# Mutations in a nanobody against bacterial ribonuclease P protein

The starting design is a 113-residue nanobody (VHH) that sits against the C-terminal region of the protein component of bacterial ribonuclease P. Every structure and binding effect described here is computed, not measured.

Target sequence: MAPHNFPKAERIRERQEFTEIFNHARKTHSSHLILFRRSNSRQSARVGITASRKVGIAVVRNRIKRLIREYYRHHKADFISGFDYSLVVKKSFSRLSRSAAEDELKAILAKSLRSKSSIVA

Starting nanobody: QVQLQESGGGLVQAGGSLRLSCAASGNISTLPPSGWYRQAPGKEREFVAAILSGGITTYADSVKGRFTISRDNAKNTVYLQMNSLKPEDTAVYYCASFAKGYWGQGTQVTVSS

This is the structural model for those sequences.
């Protein structure tokens, strides 16, 4: 069973890393999220979360980040090793129930696999 | 290392069915997220179907309702059940692990009219 943690090594933290991913990653849209996914040279997946002030006040943004981090901790197998995932939260995500938010995360992860370059030799 | 081997391809008449298998071998404790892609002559490789570890599936629009992806974790095998086959489905079908660098060698599917 995979661990239910979110260690430092699995986090995208630096501003320049977010910028690099934004400029060069594959982009997948859903109703409530944008996913930027890019191969990395690491042995694990990494996850970053962007919830701008347009999404809501700090309490709302922190709740969203907590929900997404909790999702990652329990669904690590669906985050492909060797890829960086940057999730940009749309304002409309803040209105979702927990179950609807989790369904949205599952859906955008599955949708991201439709790209021709989802697997690189 | 992980190795992927496709099987089950062949020649079938339009309207028929085939079941493709993709067996994963090597140092595997759990079956990773997996999928099928296909490439027709003169065309780019295109997505067909994928299944995540939690069982969530997604399909290309052109195959929805006709193809079903599934997996057997005990056998480390992913399946693609292809029903109501059309000549347009003719292609080499590749199994893929979404872990970096893992593709099968491909299996030919030919659908005659």
């Amino acid at each position: 069973m995979a661990p239910h943690n979110f260690p430092k090594a699995e986090r995208i933290r630096e501003r320049q890393e977010f910028t690099e991913i934004f400029n060069h990653a594959r982009k997948t849209h859903s109703s409530h999220l944008i996913l930027f996914r890019r191969s990395n040279s690491r042995q694990s997946a990494r996850v970053g979360i962007t919830a701008s002030r347009k999404v809501g006040i700090a309490v709302v943004r922190n709740r969203i980040k907590r929900l997404i981090r909790e999702y990652y901790r329990h669904h690590k197998a669906d985050f492909i090793s060797g890829f960086d995932y940057s999730l940009v939260v749309k304002k409309s995500f803040s209105r979702l129930s927990r179950s609807a938010a989790e369904d949205e995360l599952k859906a955008i992860l599955a949708k991201s696999l439709r790209s021709k370059s989802s697997i690189v030799a | 290392q992980v190795q992927l081997q496709e099987s089950g391809g062949g020649l079938v008449q339009a309207g028929g069915s085939l079941r493709l298998s993709c067996a994963a071998s090597g140092n595997i404790s759990t079956l990773p997220p997996s999928g099928w892609y296909r490439q027709a002559p003169g065309k780019e490789r295109e997505f067909v179907a994928a299944i995540l570890s939690g069982g969530i599936t997604t399909y290309a629009d052109s195959v929805k309702g006709r193809f079903t992806i599934s997996r057997d974790n005990a056998k480390n095998t992913v399946y693609l059940q292809m029903n109501s086959l059309k000549p347009e489905d003719t292609a080499v079908y590749y199994c893929a692990s979404f872990a970096k660098g893992y593709w099968g060698q491909g299996t030919q599917v030919t659908v005659s009219s």

Residues are numbered sequentially along each chain, not by an antibody scheme. The binder's CDR2 lies along the target helix carrying K106, A110 and L113, and binder S53 makes backbone and side-chain hydrogen bonds to target D78. Binder F98, in CDR3, rests among target I80, L113, S118 and I119, while binder Y37, A96 and W103 also meet target I119. In the framework, binder E44 forms a salt bridge with target K116, and binder F47 lies against target L113 and R114.

Each mutant is built on and compared with the reference, the best design up to that point, which is initially the starting design.

## T58->R

This CDR2 mutation brings a large predicted loss. Binder T58 sits against target A110, whereas the arginine mutant cannot be placed reliably. A long, positive side chain may be crowded against the helix or repelled by nearby target R114.

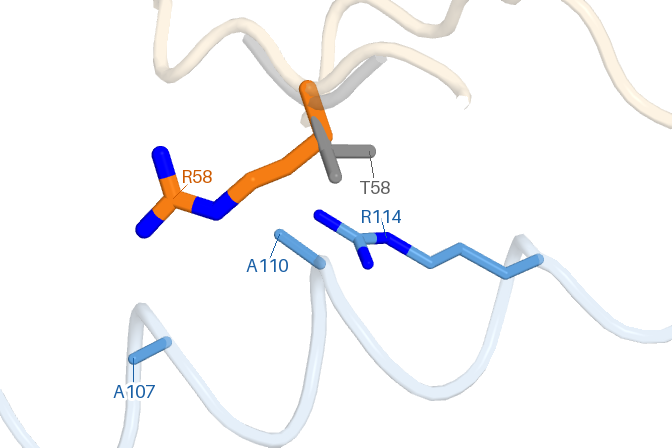
T58->R laid onto the reference pose near target A107, A110 and R114, with the old side chain gray, the new one orange and target residues blue. In every panel, a dashed line is a polar contact in that particular model; the discussion ignores those that don't recur across predictions.

## I56->V

The mutant outperforms in silico and becomes the reference. Valine keeps this CDR2 position's contact with target K106 using one carbon fewer, while binder L52 loses touch with target L113. The smaller side chain may sit more comfortably against the lysine, but the contacts do not explain the gain.

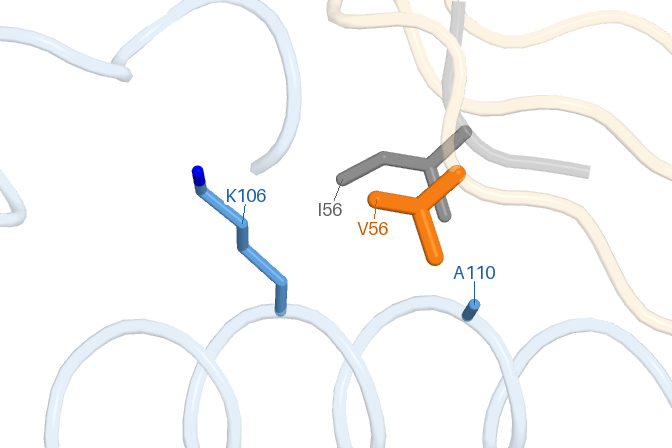
I56->V beside target K106 and A110.

## F98->V

A large predicted loss follows. The ring of binder F98 spans target I80, L113, S118 and I119, and with valine no dependable pose emerges. Valine is hydrophobic too, but probably too short to bridge this mostly nonpolar patch.

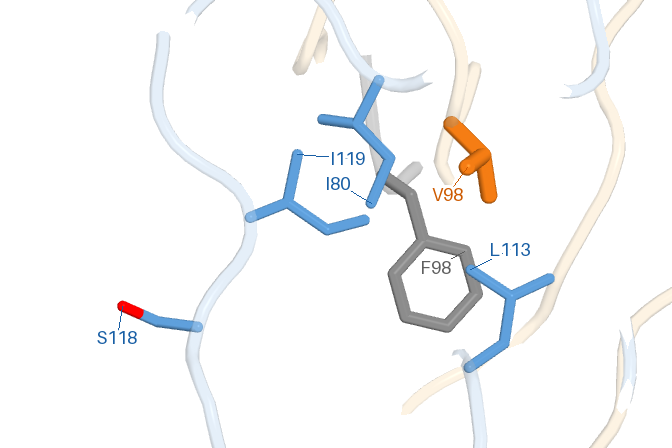
F98->V among target I80, L113, S118 and I119.

## T58->V

This mutant underperforms in silico. Valine retains the threonine's contacts with target A110 and R114 and adds target L113, but the pose shifts. Binder F98 and A99 gain hydrogen bonds to target S81, while binder A50, L52 and V56 lose contact with target L113, L109 and K106, respectively. The two side chains are similar in shape, so the threonine hydroxyl may help keep CDR2 seated.

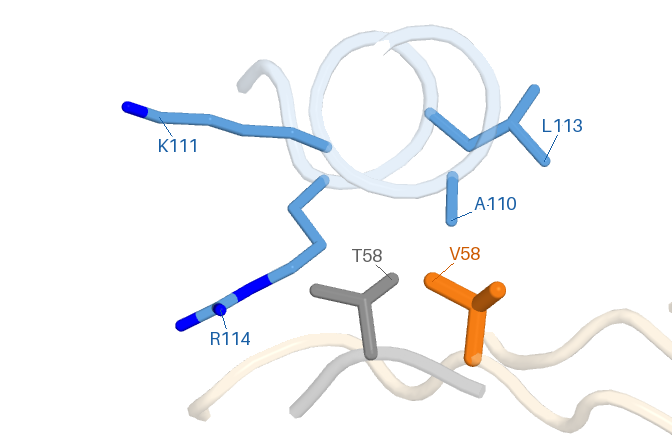
T58->V near target A110, K111, L113 and R114.

## P33->R

The result is a large predicted loss. Binder P33, in CDR1, lies against target A77, and the mutant has no trustworthy placement. Arginine adds bulk and charge while removing proline's restraint on the backbone, and any of these could unsettle the loop.

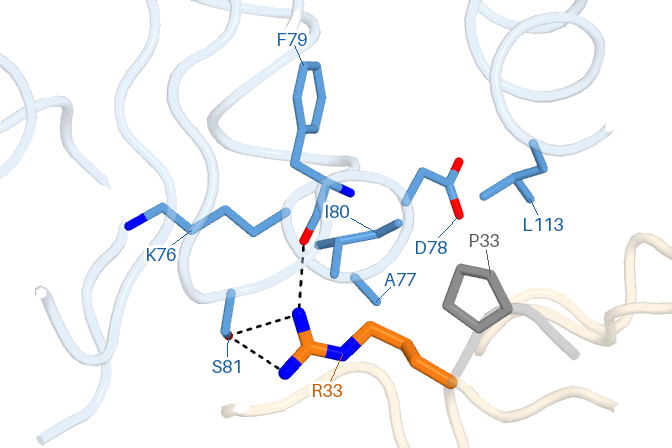
P33->R near target K76, A77, D78, I80 and L113.

## L52->K

Lysine here underperforms by a wide margin in silico. Binder L52, in CDR2, nestles among target D78, K106, L109 and A110, and its replacement leaves the binding mode uncertain. Although the aspartate offers an opposite charge, the site seems better suited to a compact hydrophobic side chain.

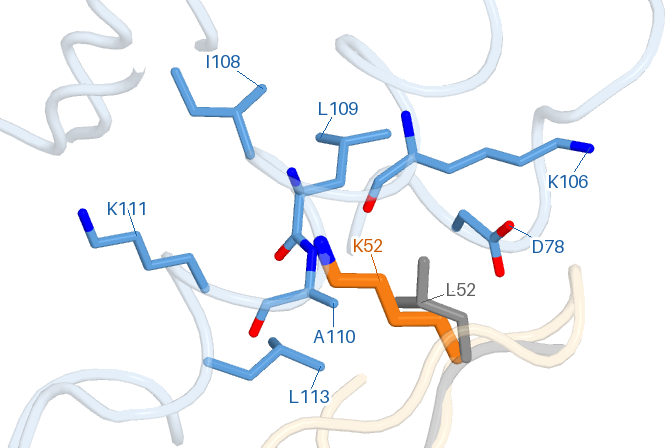
L52->K laid onto the reference pose near target D78, K106, L109, A110 and L113.

## L52->R

Arginine also gives a large predicted loss. The leucine's fit among target D78, K106, L109 and A110 again gives way to an unresolved pose. Both basic residues would bring length and charge to a partly nonpolar site beside a target lysine, a plausible shared cause.

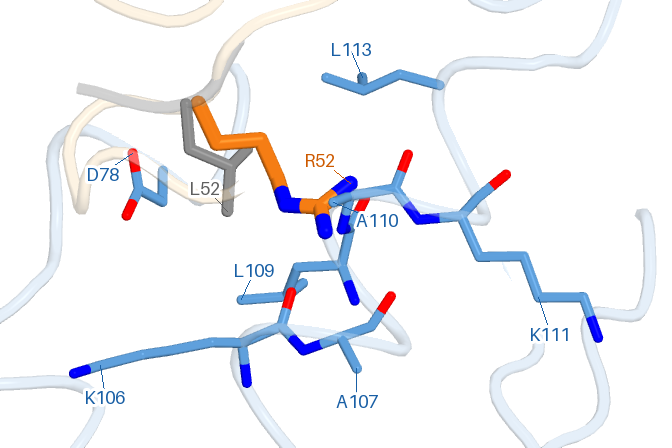
L52->R laid onto the reference pose near target D78, K106, L109, A110 and L113.

## S97->R

Predicted binding is essentially unchanged, so the reference stays. Neither side chain at this CDR3 position engages the target consistently, which probably explains why so large a change is tolerated. Elsewhere, binder L52 regains target L113, and binder T58 trades its packing against target R114 for a hydrogen bond to it.

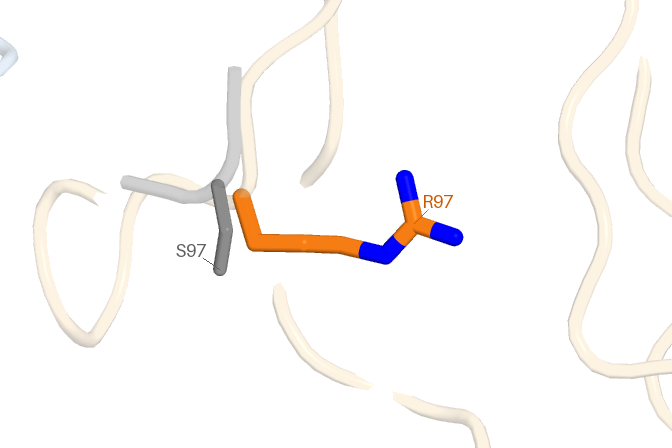
S97->R, with no target residue close enough to be drawn.

## L52->Y

This mutation produces a large predicted loss. Where leucine fits among target D78, K106, L109 and A110, tyrosine yields no reliable pose. Tyrosine is uncharged, so charge alone cannot account for all three losses here, and leucine's size and branched shape probably matter.

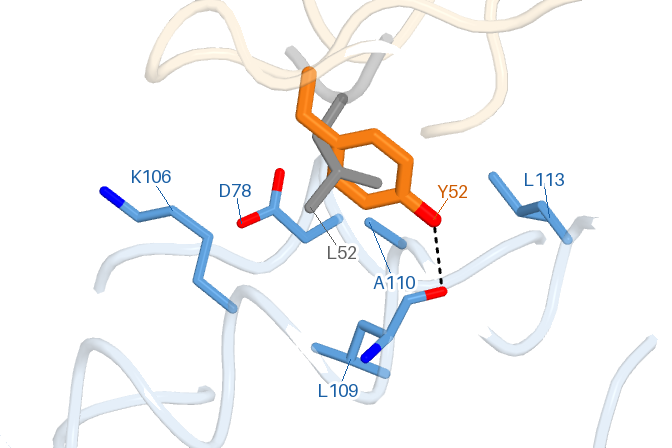
L52->Y near target D78, K106, L109, A110 and L113.

## S29->L

The mutant shows a predicted loss. Binder S29, in CDR1, has no lasting partner on the target, and leucine only grazes target M1. Binder Y37 and L52 gain contacts with target L113, while binder F98 loses target S118. Leaving a hydrophobic side chain largely unpaired may be costly, though the contacts give no clear cause.

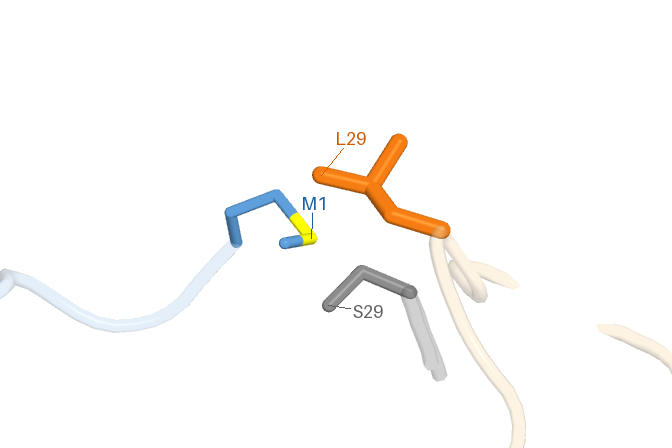
S29->L near target M1.

## G101->V

The computed outcome is a tie, and the mutation is not kept. Glycine at this CDR3 position just brushes target I119 and V120, whereas valine settles against I119. Binder A99 gains hydrogen bonds to target S81 and binder L52 reaches target L113, but binder A50 loses L113 and binder F98 loses target S118. These changes may simply offset one another.

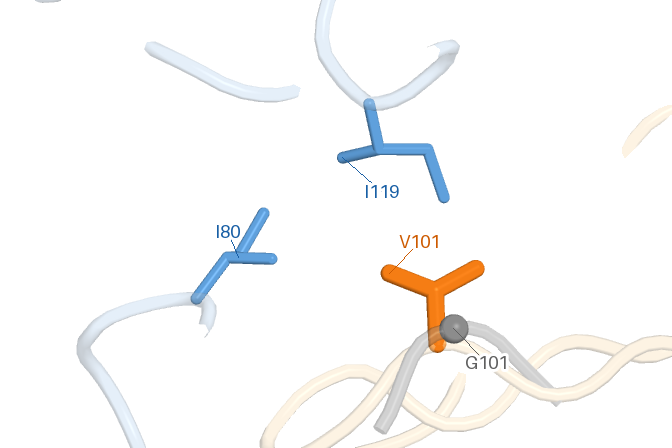
G101->V beside target I80 and I119, with the old binder laid onto the new pose.

## F98->Y

A predicted gain makes this mutant the reference, carrying V56 with it. Tyrosine preserves the ring's contacts with target I80, L113, S118 and I119 and adds a hydrogen bond to the backbone of L113. Binder Y37 also bonds to that backbone and binder L52 regains L113, although binder T58 and D61 lose their packing and salt bridge, respectively, with target R114. The likely benefit is a new polar anchor that sacrifices none of the aromatic coverage.

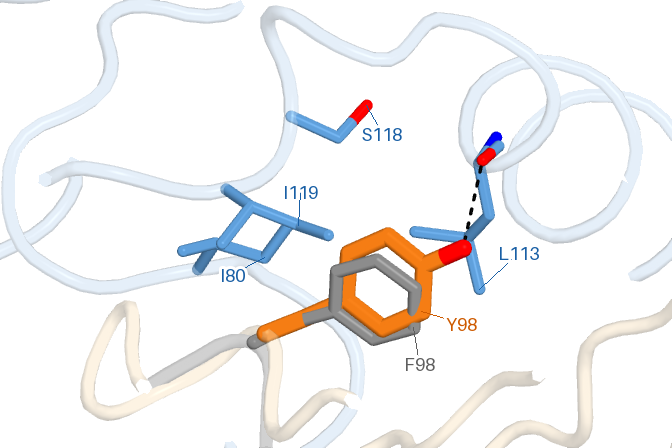
F98->Y among target I80, L113, S118 and I119.

## P33->E

Glutamate underperforms the reference in silico. Binder P33 lightly touches target A77, D78 and L113, while glutamate lies against target I80 instead. Binder L52 also picks up I80 and loses target L109 and A110. With both charges faring poorly here, the compact, rigid proline may be helping to keep its neighbors in position.

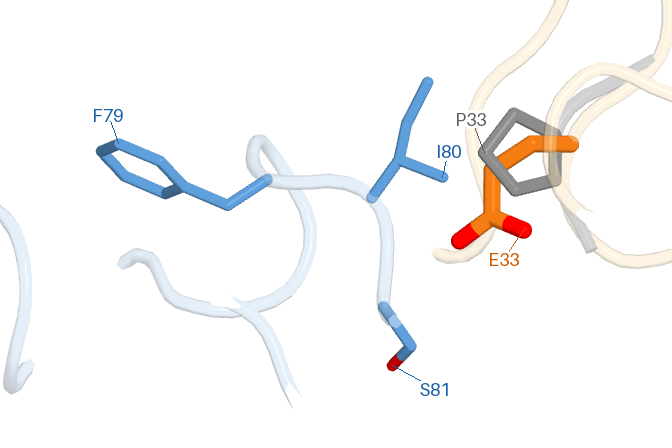
P33->E near target F79, I80 and S81, with the old binder laid onto the new pose.

## A96->Y

This CDR3 mutation earns a predicted gain and joins V56 and Y98 in the reference. Tyrosine keeps the alanine's contact with target I119 and adds a hydrogen bond to the backbone of target V120, as does binder W103. Securing the target's tail apparently outweighs what is given up: binder Y37 loses its hydrogen bond to target S115 and its contact with target K116, and binder L52 loses target L113.

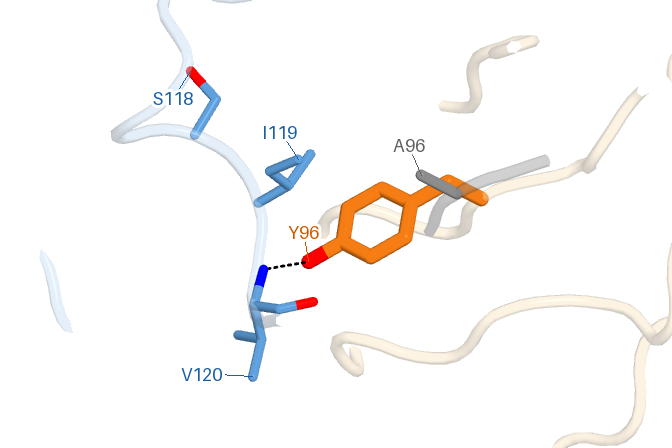
A96->Y beside target S118, I119 and V120.

## Y98->H

Histidine causes a large predicted loss. It still meets target I80 and L113, but no longer reaches target S118 as tyrosine does. Binder Y96 and W103 both lose their hydrogen bonds to target V120, while binder F47 gains contact with L113. Together with the valine result, this suggests that the position needs a large, mostly nonpolar ring, which may also support the neighboring contacts.

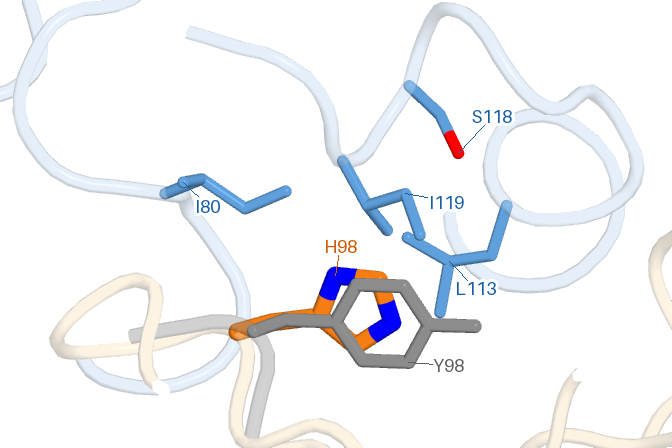
Y98->H among target I80, L113, S118 and I119.

## T30->S

The prediction hardly moves, and the reference is retained. Neither threonine nor serine holds a contact with the target from this CDR1 position, so removing a methyl group presumably has little to disturb.

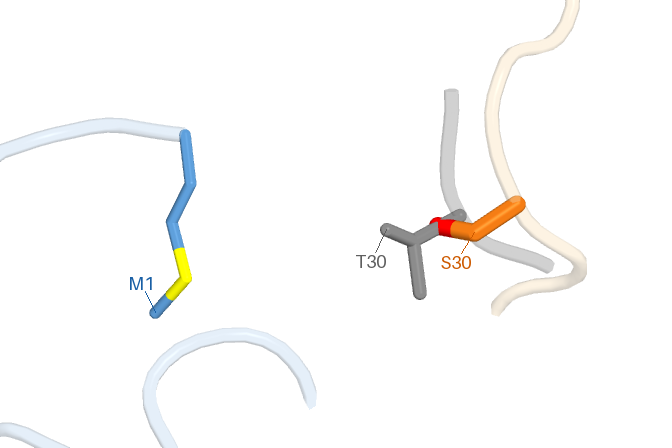
T30->S near target M1.

## P33->R with Y96 and Y98 present

On the current reference, this mutation again gives a large predicted loss. Binder P33 rests against target A77, and arginine once more leaves the complex without a credible pose. The two added tyrosines do not compensate, which suggests a problem local to this position.

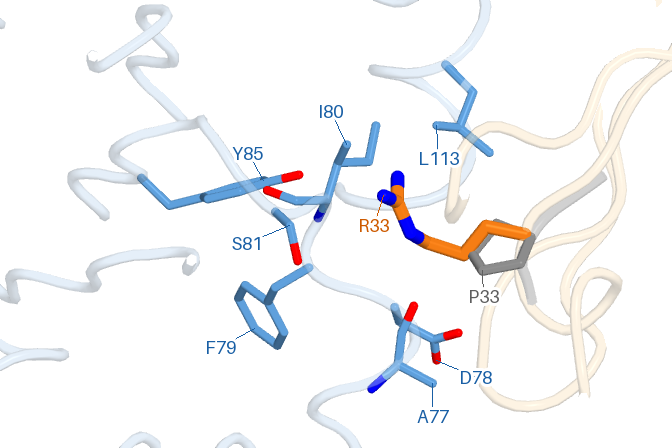
P33->R laid onto the reference pose near target A77, D78, F79, I80 and L113.

## P32->Y

The mutant outperforms in silico and is adopted. Binder P32, in CDR1, has no persistent target contact, and tyrosine only skims target A77. However, neighboring binder P33 moves from A77 to target D78 and L113, and binder L52 recovers L113. The benefit is therefore probably indirect, arising from a better-seated loop.

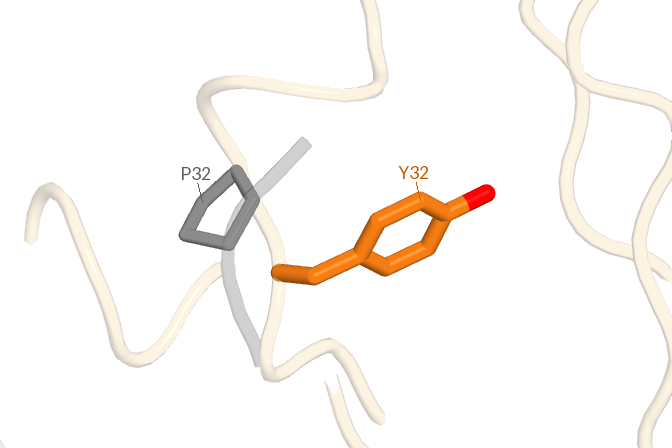
P32->Y, with no target residue close enough to be drawn.

## The final design and what this target favors

The best design combines P32->Y, I56->V, A96->Y and F98->Y. It shows a large predicted gain over the start, and its interface is modelled with confidence.

Final nanobody: QVQLQESGGGLVQAGGSLRLSCAASGNISTLYPSGWYRQAPGKEREFVAAILSGGVTTYADSVKGRFTISRDNAKNTVYLQMNSLKPEDTAVYYCYSYAKGYWGQGTQVTVSS

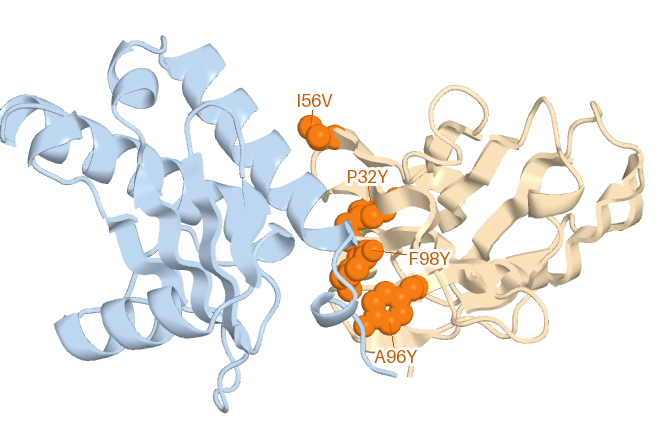
The whole final complex, with the target pale blue, the binder pale orange and the side chains that differ from the start as orange spheres.

The predictions favor a binder that covers target I80, L113 and I119 with nonpolar surface and hydrogen-bonds to the backbone nearby. Binder position 98 needs a large aromatic ring, with tyrosine preferred for its bond to target L113. Tyrosine at binder position 96 works alongside W103 to hold target I119 and V120.

Along the target helix, the predictions favor compact side chains: leucine at binder position 52, valine at 56 and threonine at 58. In CDR1 they favor proline at 33, with tyrosine beside it at 32. The final model also includes hydrogen bonds from binder S53 to target D78, and salt bridges from binder E44 and D61 to target K116 and R114, respectively, though no mutant tests these binder residues.

The changes to avoid, according to the predictions, are long charged side chains at binder positions 33, 52 and 58, tyrosine at 52, valine at 58, leucine at 29 and smaller side chains at 98. The mutations tried at binder positions 30, 97 and 101 are neutral in silico, and an added contact is no guarantee of a predicted gain when others are lost to make it.